# Residue replacements in a minibinder against a Gcp-like domain-containing protein

The target was a Gcp-like domain-containing protein from a Gammaproteobacteria bacterium.

Target sequence: MKIVSYDGSMQEKSSMSVLLENDIKTETIEHGKKTRPSWETFFKRLHLRHEDLSNIDLFLVCTGPGSSYTAVRSSVSFFKALCTGLDKPLAGISCDELRNYRQKNNGTDNANSIEMINLVKPSIEDYLDSAPSSVNPIHDEEHSFREMNV

Starting binder sequence: SAEARRRVREVLAALREAVEDYQGDPFTSKEDNQILLDVIAKFVAKLLPYFTPEELEEIRRITEILQ

The two are predicted to dock like this:
């Protein structure tokens, strides 16, 4: 089972992980708000050539909300186009899901891209039919709708 | 086949939406665009007999955006 996960939800930190059988390889890059690395940079660092992407069984992308809605939207759009063209499943993992997972599993030191893989592994069959078209960034408007009176 | 025709329509609709959203993003790059172009080319090659001329023209427009 081969899984690629990407988290671009933070303004100054991005991570990508690849699960190959039982090993997770991860690249985490700290960057400026306007110097976010390309996805090609992550693929190169993880030794994933373009032809290797056809061998991935599942892609995961973080849907936020995080500190950069623009980065979340861009990564969702890129991975939707990529997975649609590859005919591969894409699942969205929210920051709320990651926070809940960390609370239950003491995974607080790992990059989000690692925790996304760990979150789906126990129930991976539930994600293998996930359509890329169903993945959307979580909009800040939902936070606005929660009322300012908290 | 009817399934192949449905697949072409579904993928084209999803690509149109995703590429339009992606293009407006400040984080696009030529290297990432090339990944998408390669993937689209393989998809078209696999299902070419099932595309209409209008759908092939739309593919051309989408790929021009990525170039």

All structures and effects described here were computed, not measured.

## The second helix and the preceding loop

Replacing V with F at position 39 of the binder seemed to diminish predicted affinity greatly. In the second helix, V39 had rested on the target's G85 and L86. The ring lay against target A81, L82 and G85 instead, and the binder shifted, pulling its A18 off target K80 and A81. The site probably lacked room for an aromatic group.

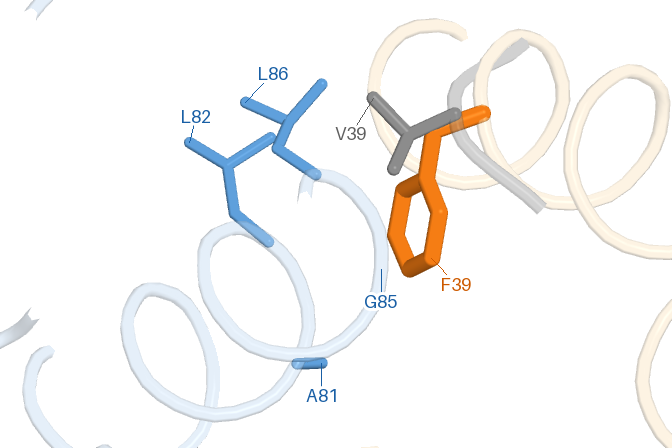
V to F at position 39 beside target A81, L82, G85 and L86, with the old side chain gray, the new one orange and target residues blue. Only one of the repeated predictions is pictured each time, with dashes for its possible hydrogen bonds; only those that persist from model to model count as bonds in the text.

Introducing D to Y at position 32 sharply decreased predicted affinity. D32, also in the second helix, had fitted against the target's S38, W39 and F78 and hydrogen-bonded to the backbone of W39 and E40. The mutant could not be placed reliably, but tyrosine presumably could not mimic a compact carboxylate accepting backbone hydrogen bonds.

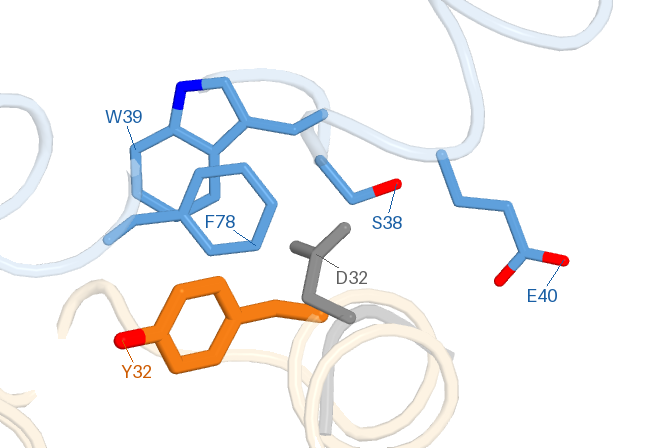
D to Y at position 32, with target S38, W39, E40 and F78.

The neighbouring replacement, E to G at position 31, tended to leave modelled binding alone. E31 had leaned on the target's E40, which glycine only grazed. Contact between two acidic side chains apparently contributed little.

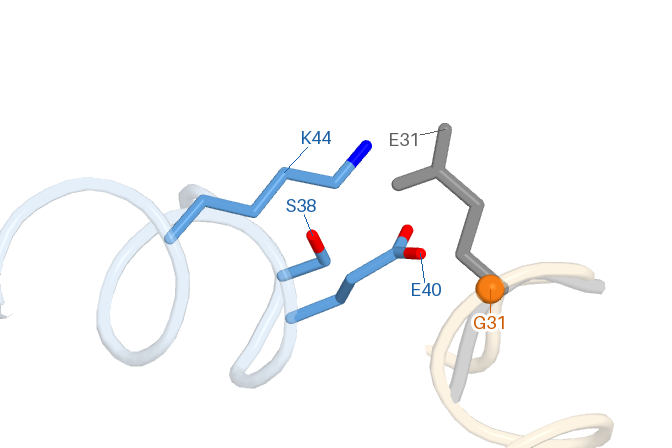
E to G at position 31, with target S38, E40 and K44.

Following F to L at position 27, the binder was expected to bind more tightly. This loop residue gave up the target's T70 and A71, kept R36 and gained K34. The binder's D25 also formed a salt bridge with R36, and its Y22 gained a backbone hydrogen bond with target S77. Leucine may have suited the aliphatic stems of the two basic residues while letting the loop settle. This mutant became the template, the design on which further replacements were made.

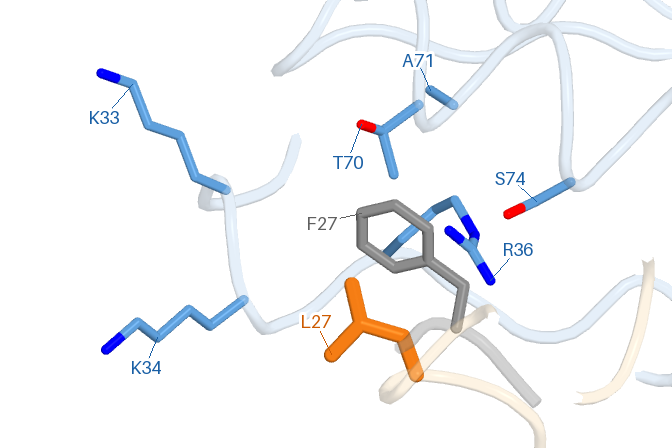
F to L at position 27, with target K34, R36, T70 and A71.

## The N-terminus and the two helical faces

Replacing V with S at position 11 appeared to enhance predicted affinity. In the first helix, V11 had pressed on the target's T84, which serine scarcely reached. The second helix, however, gained contacts: V39 with target L82, F43 with target G85, and K46 through a salt bridge with target D87. A smaller side chain perhaps let that helix seat more closely. The template now carried both S11 and L27.

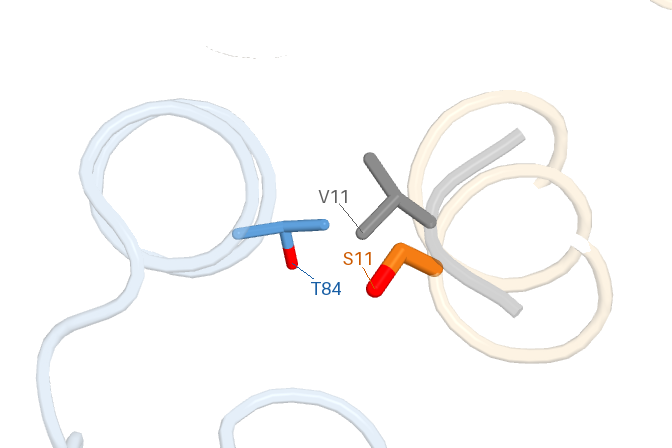
V to S at position 11, with target T84.

Introducing S to N at position 1 left predicted affinity essentially unchanged, and the template stood. Neither terminal residue made lasting contact with the target. The salt bridge from binder K46 to target D87 disappeared without evident cost.

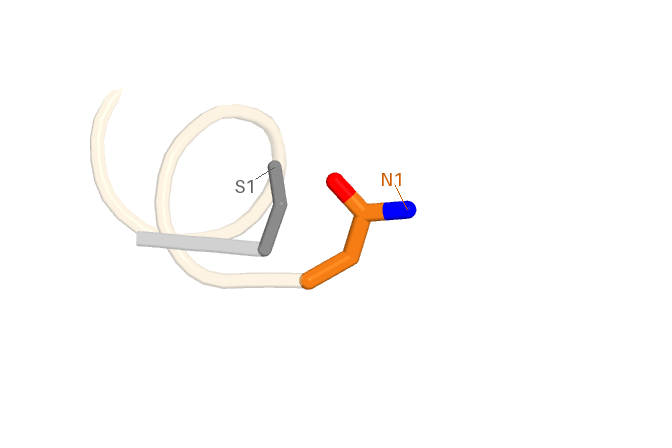
S to N at position 1, with no target residue near enough to be drawn.

The replacement I to T at position 35 worsened modelled binding considerably. From the second helix, I35 had covered the target's E40, F43 and H50. Threonine hydrogen-bonded to E40 and touched target F78, but left F43 and H50, and the binder's D25 lost its salt bridge to target R36. The new polar bond probably could not repay the lost hydrophobic cover.

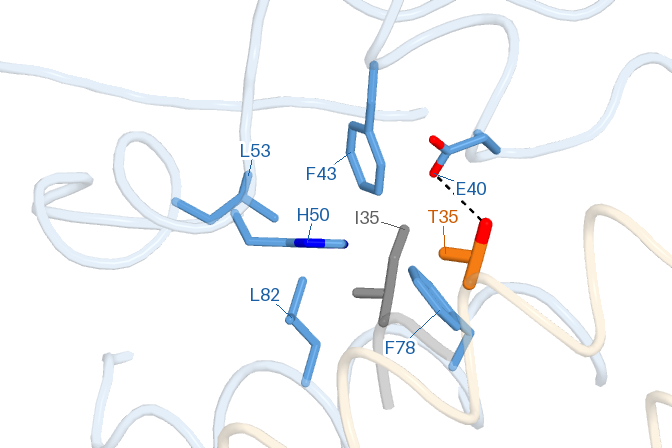
I to T at position 35, with target E40, F43, H50 and F78.

After L to Q at position 15, the binder was predicted to bind less tightly. L15, in the first helix, had spanned the target's A81 and T84. Glutamine stayed on A81 and hydrogen-bonded to its backbone but released T84, while the binder's A18 lost target K80 and A81. This patch seemed to prefer a nonpolar partner.

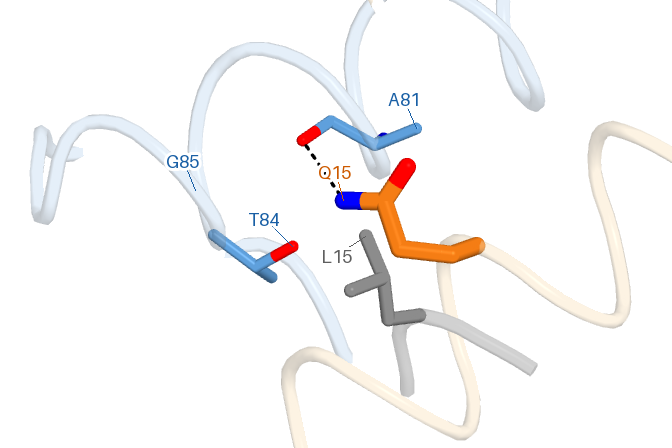
L to Q at position 15, with target A81, T84 and G85.

One helical turn further along, V to I at position 19 seemed to leave predicted affinity intact and was not kept. Both residues merely brushed the target's A81, so the extra carbon had little to engage.

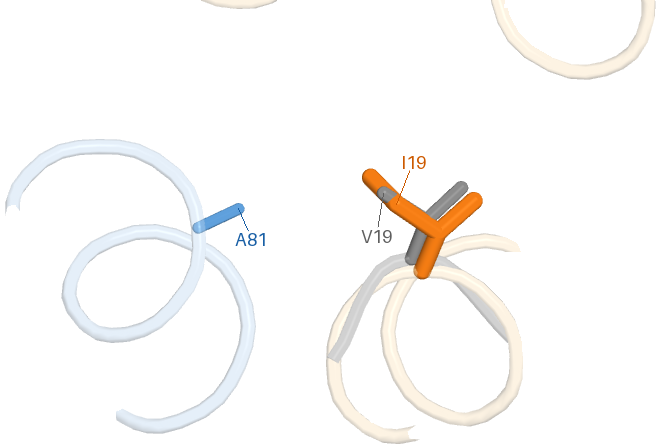
V to I at position 19, with target A81.

## Contacts with the target's basic loop and hydrophobic surface

Introducing L to E at position 27 decreased predicted affinity. Although the target's K34 and R36 offered opposite charges, glutamate made no persistent contact where leucine had lain against both. The binder also lost the salt bridges from R7 to target D87 and from D25 to target R36. Nonpolar packing appeared to matter more here than charge complementarity.

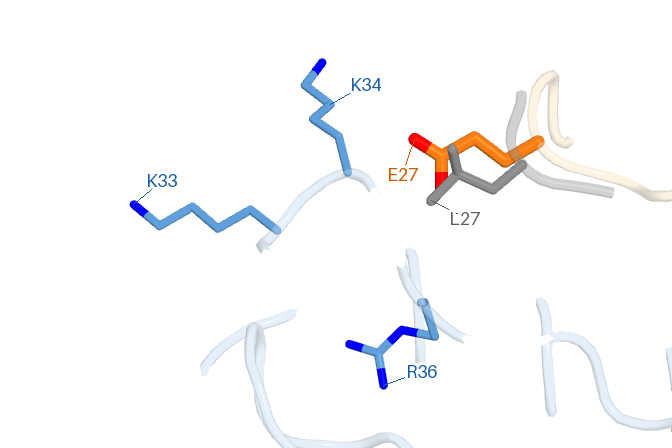
L to E at position 27, with target K33, K34 and R36.

The replacement E to S at position 31 had little effect on modelled binding, and the template was retained. Serine still rested on the target's E40. As with glycine, removing the binder's charge here brought no evident benefit or penalty.

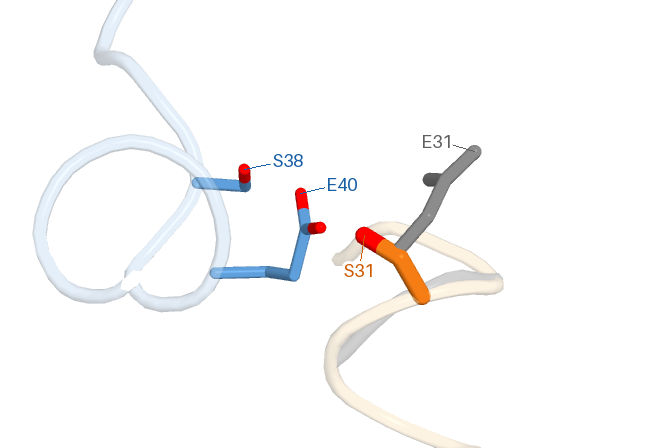
E to S at position 31, with target S38 and E40.

Following V to F at position 39, this time in the template bearing S11 and L27, the binder was expected to bind far less tightly. The ring kept valine's contacts with target L82, G85 and L86 and added H50 and L53, but the binder's D25 and K46 lost their salt bridges. Despite touching more of the target, the bulky group probably disturbed the fit elsewhere.

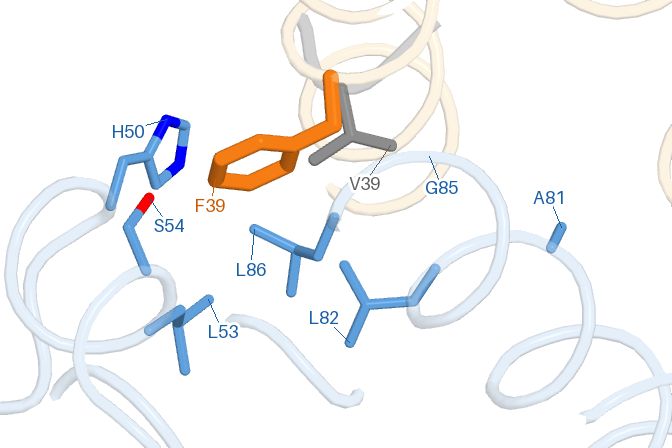
V to F at position 39, with target H50, L53, L82, G85 and L86.

The reversion L to F at position 27 appeared to diminish predicted affinity. Phenylalanine left the target's K34 and returned to T70 and A71, and the binder's D25 switched its salt bridge from target R36 to R73. The preference for leucine therefore held with S11 present.

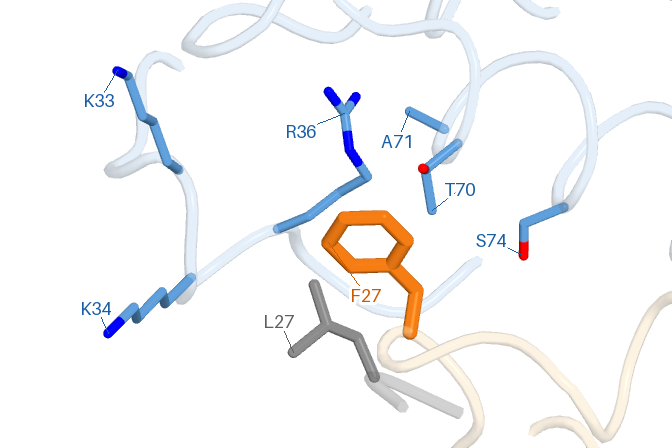
L to F at position 27, with target K34, R36, T70 and A71.

## The surface around target residues 81 to 87 and the binder loop

Introducing K to H at position 46, in the second helix, lowered predicted affinity. Histidine, shorter and mostly uncharged, did not sustain lysine's salt bridge with the target's D87. That bridge had been dispensable in the position 1 mutant, however, so the cost may also have reflected the binder loop, where D25 lost target R36 and L27 lost target K34.

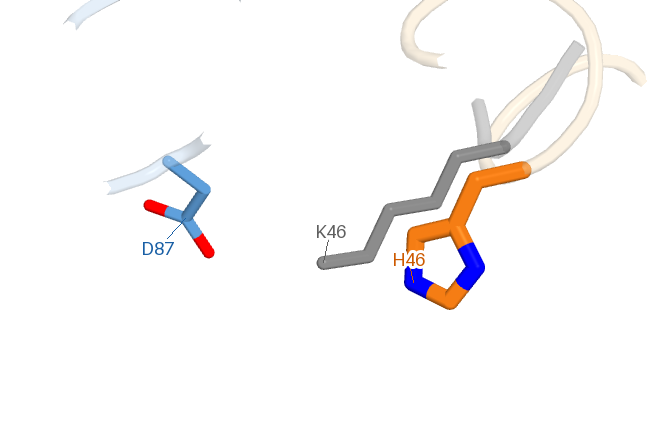
K to H at position 46, with target D87.

The replacement L to Y at position 15 markedly worsened modelled binding. Like glutamine, tyrosine kept the target's A81 but lost T84, and the binder's D25 and K46 gave up their bridges to target R36 and D87. A large, rigid ring was probably a poor match for a site that leucine had fitted.

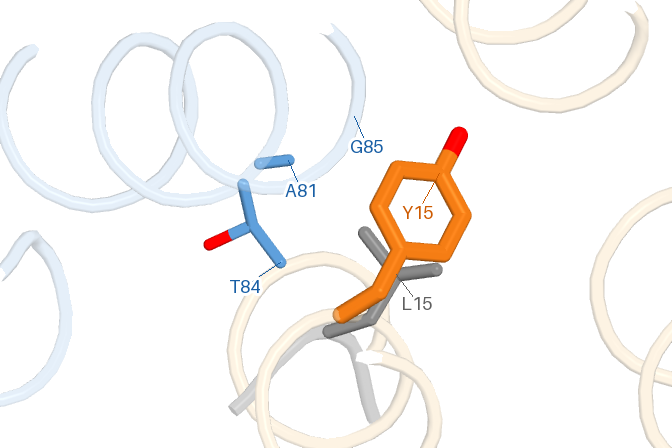
L to Y at position 15, with target A81, T84 and G85.

After K to L at position 42, the binder was predicted to bind about as tightly as the template, which was kept. At this edge of the second helix, lysine had skimmed the target's S54, and leucine added only a glancing contact with L86. The bridge from binder K46 to target D87 again vanished without a clear penalty.

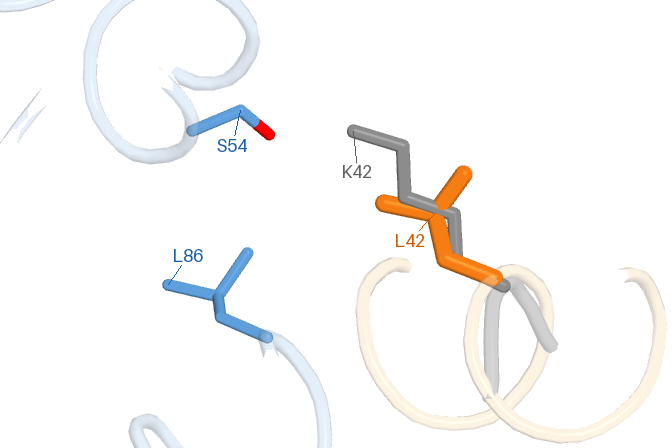
K to L at position 42, with target S54 and L86.

Replacing L with G at position 27 seemed to reduce predicted affinity. Without a side chain, the residue lost the target's K34 and R36. The binder's D25 turned from target R36 to R73, and its D32 left target F78. Lost packing and a more flexible loop were both plausible causes.

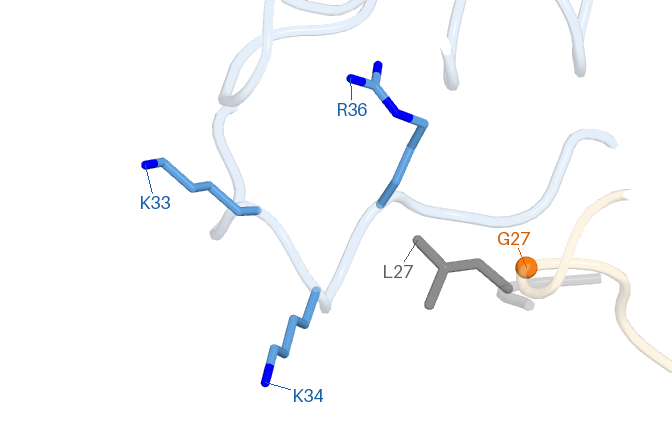
L to G at position 27, with target K33, K34 and R36.

## The interface as a whole

The best design combined F to L at position 27 with V to S at position 11. Its interface was modelled with confidence, and it was predicted to bind far better than the starting binder.

Final binder sequence: SAEARRRVRESLAALREAVEDYQGDPLTSKEDNQILLDVIAKFVAKLLPYFTPEELEEIRRITEILQ

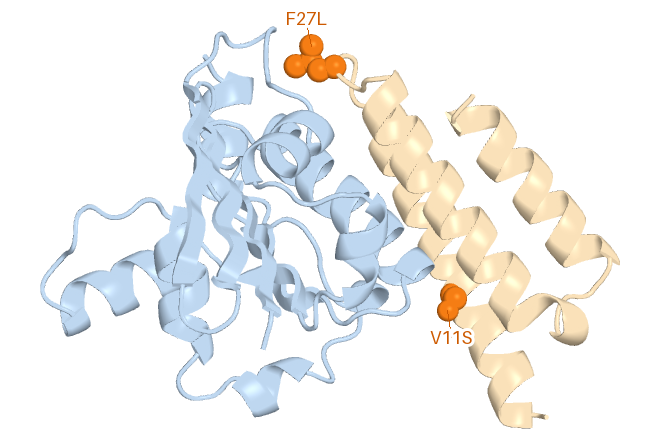
The final complex, with the target pale blue, the binder pale orange and the side chains that differ from the start as orange spheres.

The predictions favored aliphatic binder side chains of moderate size: L15 on target A81 and T84, L27 on K34 and R36, I35 on E40, F43 and H50, and V39 on L82, G85 and L86. The binder's Y22 and L36 also contacted the target helix around F78 but were not varied. Serine was preferred to valine at position 11, whereas positions 1, 19, 31 and 42 tolerated the replacements tested.

Among polar contacts, the predictions favored keeping the binder's D32 against the backbone of target W39 and E40. They also favored lysine over histidine at position 46, and a loop that paired binder D25 with target R36, a bridge absent from every mutant that fared worse than its template once L27 was in place. They disfavored the aromatic residues tried at positions 15, 27, 32 and 39, the polar ones tried at 15, 27 and 35, and glycine at 27, even where a replacement added a hydrogen bond or reached more of the target.